# Side-chain replacements in a minibinder against FlgN

The target is the flagellar biosynthesis protein FlgN from Sporolactobacillus. Its site is a mostly helical surface that combines nonpolar patches with acidic and basic side chains. Every structure and every effect on binding described here is computed, not measured.

Target sequence: MSVNQMKQVLEAMIQCHDALYKMAEQKRDAIKAGNAEAVGNITEKETPLVETLSRLEAQREKVMGEDLGPESEQASFSEWAAAILPEEKRDEWEKLYLELASRVYALKQANTLNQTLLRDSLLWVNLNLGLLKPQTHTLNNYHNPRVGQAPASVFSGRIDSRT

Starting binder, 75 residues: SPEIKEIEKEIEKLAKEIEKLKGKDEEKVAKLEDILNDAKEALEKGKKTSGEIKPKFLYLAIQFLLMLNFIIKAN

The binder's third helix lies along target residues that include V50, E57, Y97, V104 and N111. Its second helix faces target K108, T112, Q115 and R119. Each step makes one replacement in the baseline, the best design so far, and is judged against it.

## Step 1: I71T

Predicted affinity falls with I71T, so isoleucine stays. Near the end of helix 3, binder I71 rests against target V104. The threonine variant cannot be placed reliably, but a smaller, more polar side chain probably covers that nonpolar surface less well.

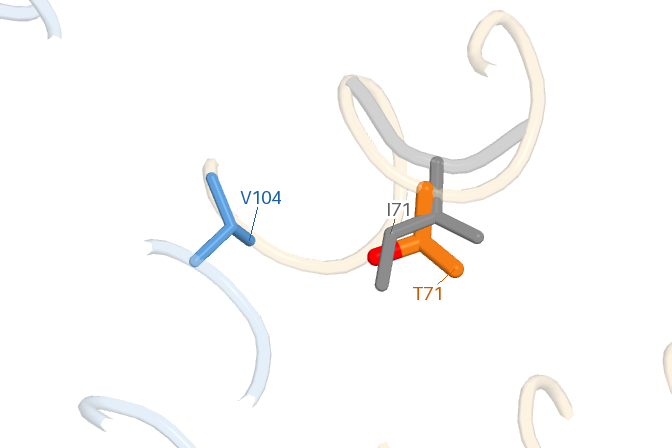
I71T beside target V104, overlaid on the baseline's pose, with the old side chain gray, the new one orange and target residues blue. Each close-up shows one of several predicted models, with close polar atoms joined by dashes; the discussion ignores those that don't recur across predictions.

## Step 2: I35A

The I35A variant is predicted to bind worse and is set aside. In helix 2, binder I35 lies against target K108, whose long hydrocarbon stem can serve as a nonpolar partner. Alanine may be too short to reach it, though the variant's pose is too uncertain to confirm this.

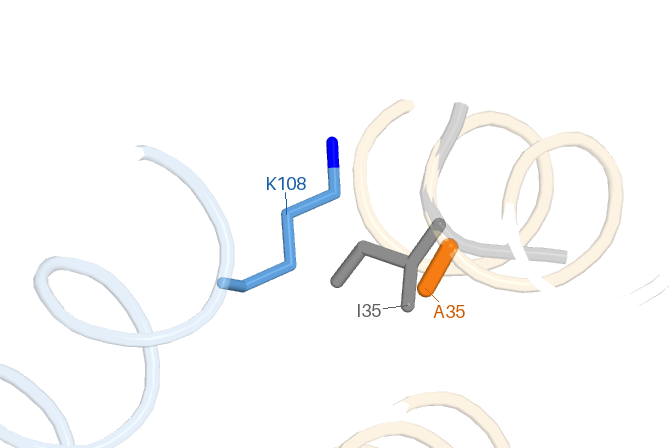
I35A next to target K108.

## Step 3: I71Y

With I71Y the modelled interaction is about as strong as before, and the baseline stands. Tyrosine keeps the contact with target V104, adds A101, and hydrogen-bonds to the backbone of A101 and Y105. Elsewhere, binder N69 loses its hydrogen bond to target E57, and binder K73 shifts its packing from Q74 to E61. These gains and losses may cancel.

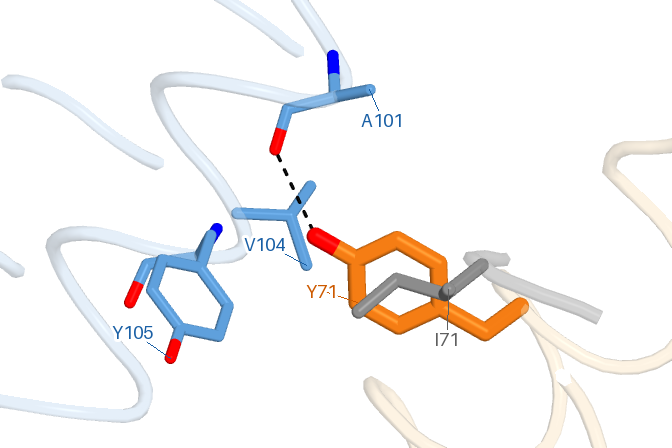
I71Y with target A101, V104 and Y105.

## Step 4: F70Q

F70Q weakens the modelled interaction and is not kept. The ring of binder F70, in helix 3, sits among target Y97, L100, A101 and V104. No dependable pose emerges for glutamine, whose polar amide is presumably a poor match for this hydrophobic cluster.

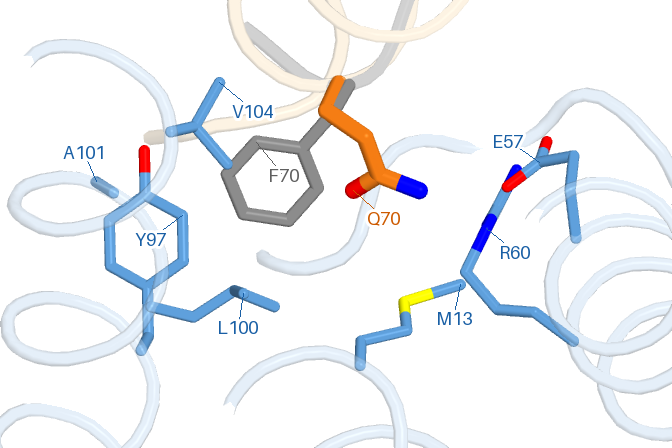
F70Q overlaid on the baseline's pose, among target residues including Y97, L100, A101 and V104.

## Step 5: I62L

Predicted affinity holds level with I62L, and isoleucine is retained. Binder I62, in helix 3, only grazes target V50, whereas leucine settles against it. The pose also shifts, bringing binder I53, Y59 and L66 against target L131, I159 and L53, respectively. The added contacts bring no evident benefit.

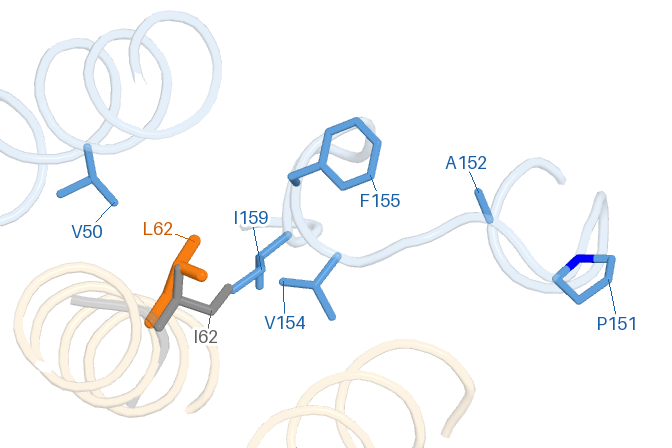
I62L with target residues including V50, V154, F155 and I159.

## Step 6: A74L

A74L is predicted to bind about as well as the baseline, which keeps alanine. At this position in the binder's terminal loop, both side chains touch target Y97. The larger leucine finds no further partner, which may be why its bulk adds nothing.

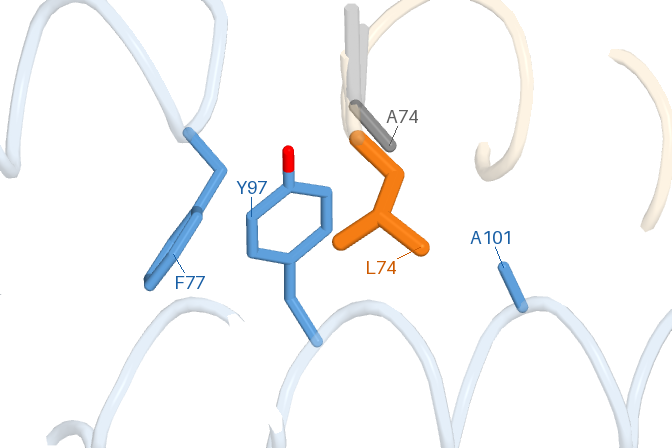
A74L near target F77, Y97 and A101.

## Step 7: I71F

Predicted affinity rises sharply with I71F, which enters the baseline. Where isoleucine reaches only target V104, phenylalanine spans A101, V104 and Y105. Among other changes, binder K73 gains a salt bridge to target E57, binder D38 gains a backbone hydrogen bond with Q115, and the charge of binder K45 no longer sits close to that of R119.

Taken with threonine and tyrosine, this suggests that the patch prefers a broad, wholly nonpolar side chain. Tyrosine has the same ring, but accommodating its hydroxyl may offset the benefit.

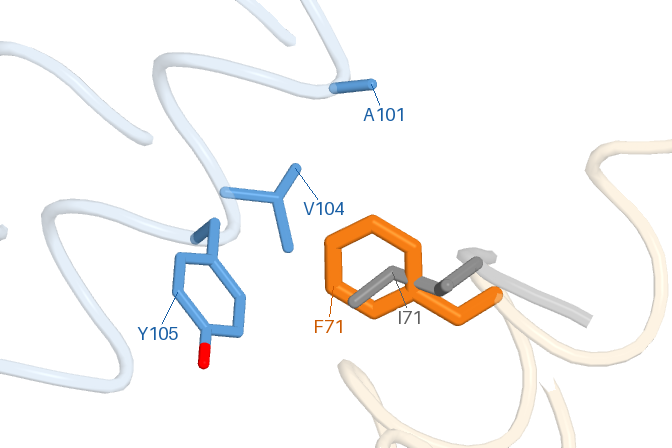
I71F with target A101, V104 and Y105.

## Step 8: N69D

The modelled interaction gets much weaker with N69D, so asparagine remains. Binder N69, in helix 3, hydrogen-bonds to target E57. Aspartate has nearly the same shape but lacks the amide donor and carries a negative charge. Repulsion from E57 is a likely cause, although the variant has no reliable pose to inspect.

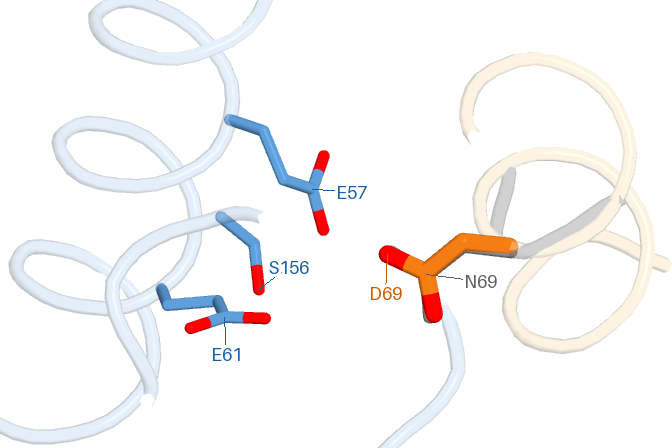
N69D overlaid on the baseline's pose, near target E57, E61 and S156.

## Step 9: D38M

D38M is predicted to bind far worse and is dropped. From helix 2, binder D38 forms a salt bridge with target K108, a hydrogen bond with T112 and a backbone hydrogen bond with Q115. Where the variant sits is uncertain, but methionine offers neither the charge nor the strong hydrogen-bond acceptors of a carboxylate, which plausibly accounts for the loss.

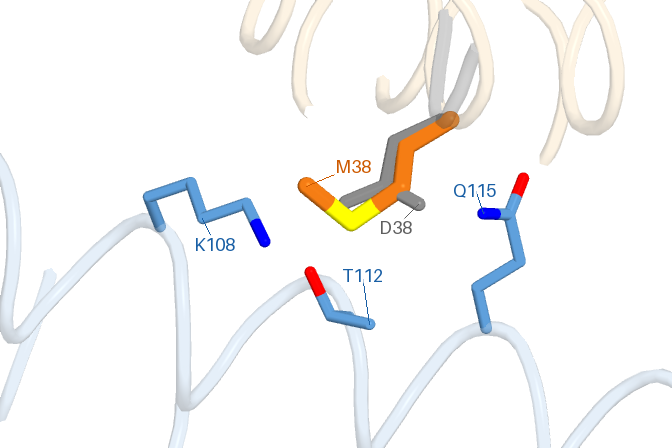
D38M overlaid on the baseline's pose, with target K108, T112 and Q115.

## Step 10: Y59N

With Y59N the modelled interaction gets much stronger, and the replacement joins I71F in the baseline. Binder Y59, in helix 3, lies against target T43 and T47, while asparagine touches only T43. Binder I53, I62 and F71 also lose contact with target L122, V154 and A101, respectively. The contacts do not explain the gain; possibly a smaller side chain fits this polar stretch more easily.

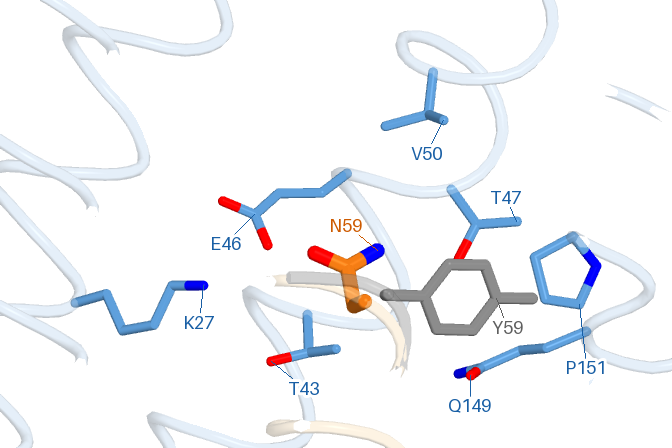
Y59N among target residues including T43, E46, T47 and V50.

## Step 11: E52D

E52D leaves predicted affinity essentially unchanged and is not carried forward. In the loop before helix 3, binder E52 leans on target Y142 and shares a backbone hydrogen bond with it. The shorter aspartate merely brushes N140, suggesting that the Y142 contact contributes little.

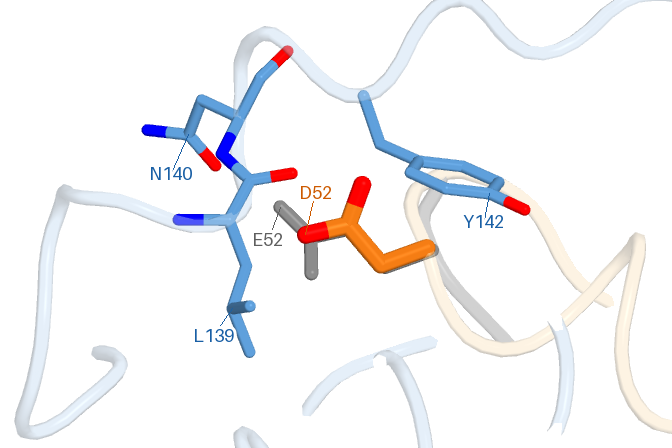
E52D beside target L139, N140 and Y142.

## Step 12: F70V

Predicted affinity falls steeply with F70V, and phenylalanine stays. Valine still touches target Y97, L100 and V104 and adds a backbone hydrogen bond with Y97, but it no longer reaches A101, which binder F71 picks up. The salt bridge from binder K73 to target E57 disappears, as does the contact of binder I7 with F155. Together with F70Q, this implies that the cluster needs both bulk and hydrophobicity.

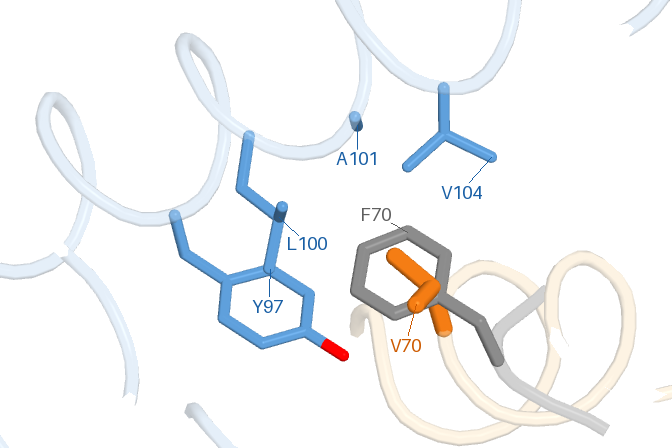
F70V among target Y97, L100, A101 and V104.

## Step 13: K45L

The K45L variant is predicted to bind better and becomes the baseline. At this helix 2 position, both lysine and leucine rest against target R119. Leucine does so without a positive charge, which probably suits an arginine neighbour. Other changes may contribute: binder E41 gains a hydrogen bond to target Q115 and binder K56 meets T43, while binder Q63 loses its hydrogen bond to E46.

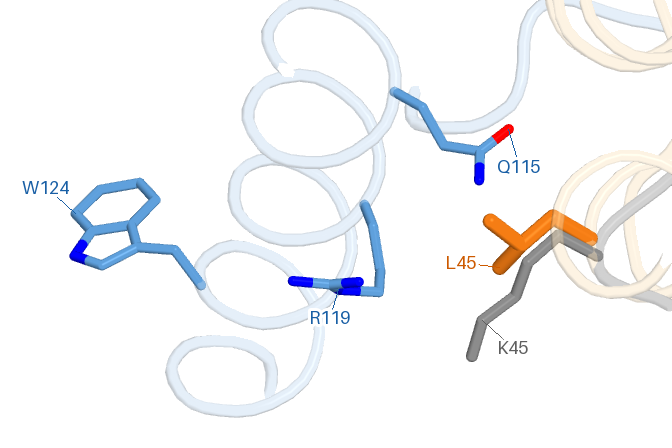
K45L with target Q115, R119 and W124.

## Step 14: N59S

N59S makes little difference to the modelled interaction, so the baseline keeps asparagine. Serine trades the contact with target T43 for a hydrogen bond to E46, and binder Q63 regains its own bond to that glutamate. The tie fits the idea that small size matters more here than any particular contact.

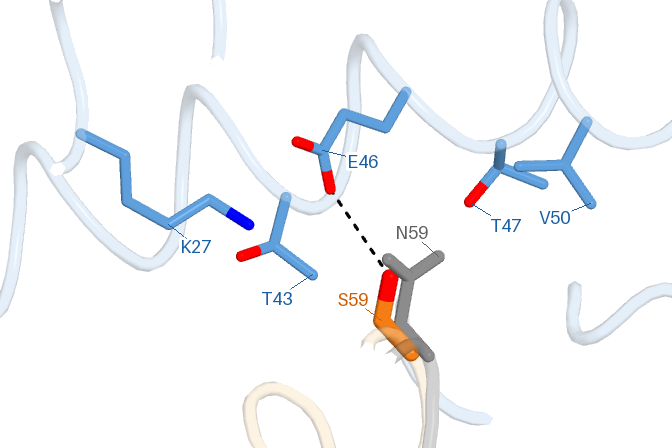
N59S near target K27, T43, E46, T47 and V50.

## Step 15: M67I

Predicted affinity is much the same with M67I, and methionine is retained. In helix 3, either side chain lies against target V104, L107 and K108. This patch appears to accept a branched hydrophobic residue as readily as a flexible one.

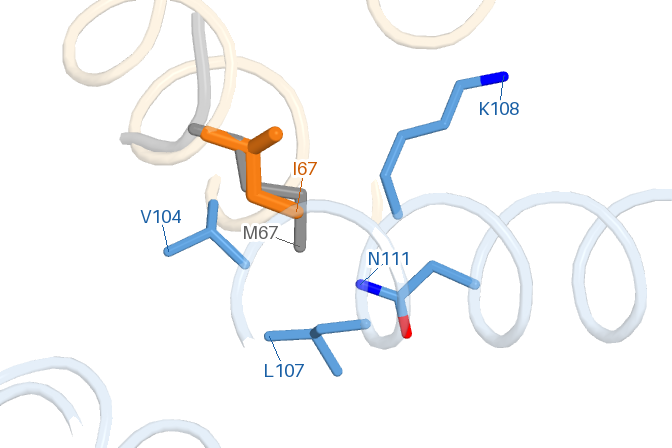
M67I with target V104, L107, K108 and N111.

## Step 16: E3W

E3W is predicted to bind about equally well, leaving the baseline as it is. Binder E3, early in helix 1, touches target Q149. Tryptophan instead meets P151 and V154, and binder P2 also comes against P151. Extra nonpolar contact at this end of the binder seems to count for little.

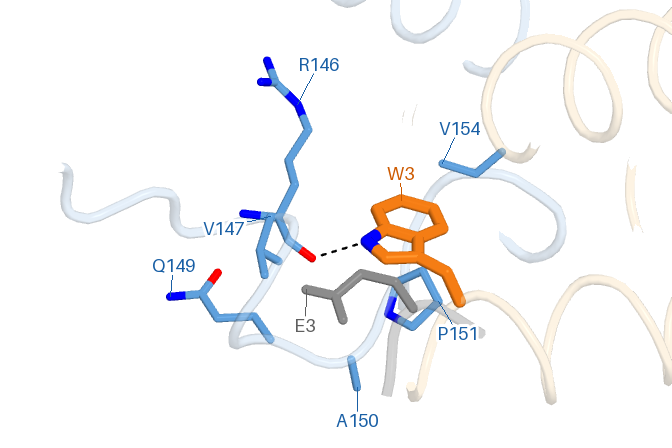
E3W beside target residues including Q149, P151 and V154.

## The design with K45L/Y59N/I71F

The best design in the series carries K45L/Y59N/I71F and is predicted to bind far better than the start, with a confidently modelled interface.

Final sequence: SPEIKEIEKEIEKLAKEIEKLKGKDEEKVAKLEDILNDAKEALELGKKTSGEIKPKFLNLAIQFLLMLNFFIKAN

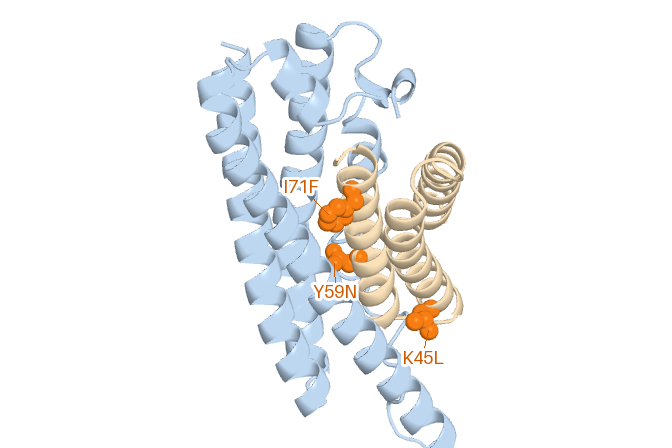
The whole complex, with the target pale blue, the binder pale orange and the side chains of K45L/Y59N/I71F as orange spheres.

## What FlgN wants from a binder

The predictions favor a hydrophobic anchor on helix 3, with phenylalanine at binder positions 70 and 71 covering the target helix from Y97 to Y105. Methionine or isoleucine serves beside them at position 67. Around this anchor, they favor side chains matched to the target's charged residues: binder D38 and I35 against K108, the neutral donor N69 facing E57, and leucine at position 45 beside R119. Binder position 59 does best with a small polar residue such as asparagine or serine.

The changes to avoid in the binder are a smaller or polar side chain at 70, threonine at 71, alanine at 35, an acid at 69, loss of the carboxylate at 38 and a bulky ring at 59. The replacements tried at 3, 52, 62 and 74 leave predicted affinity about level, so an added contact alone is weak grounds for keeping a change.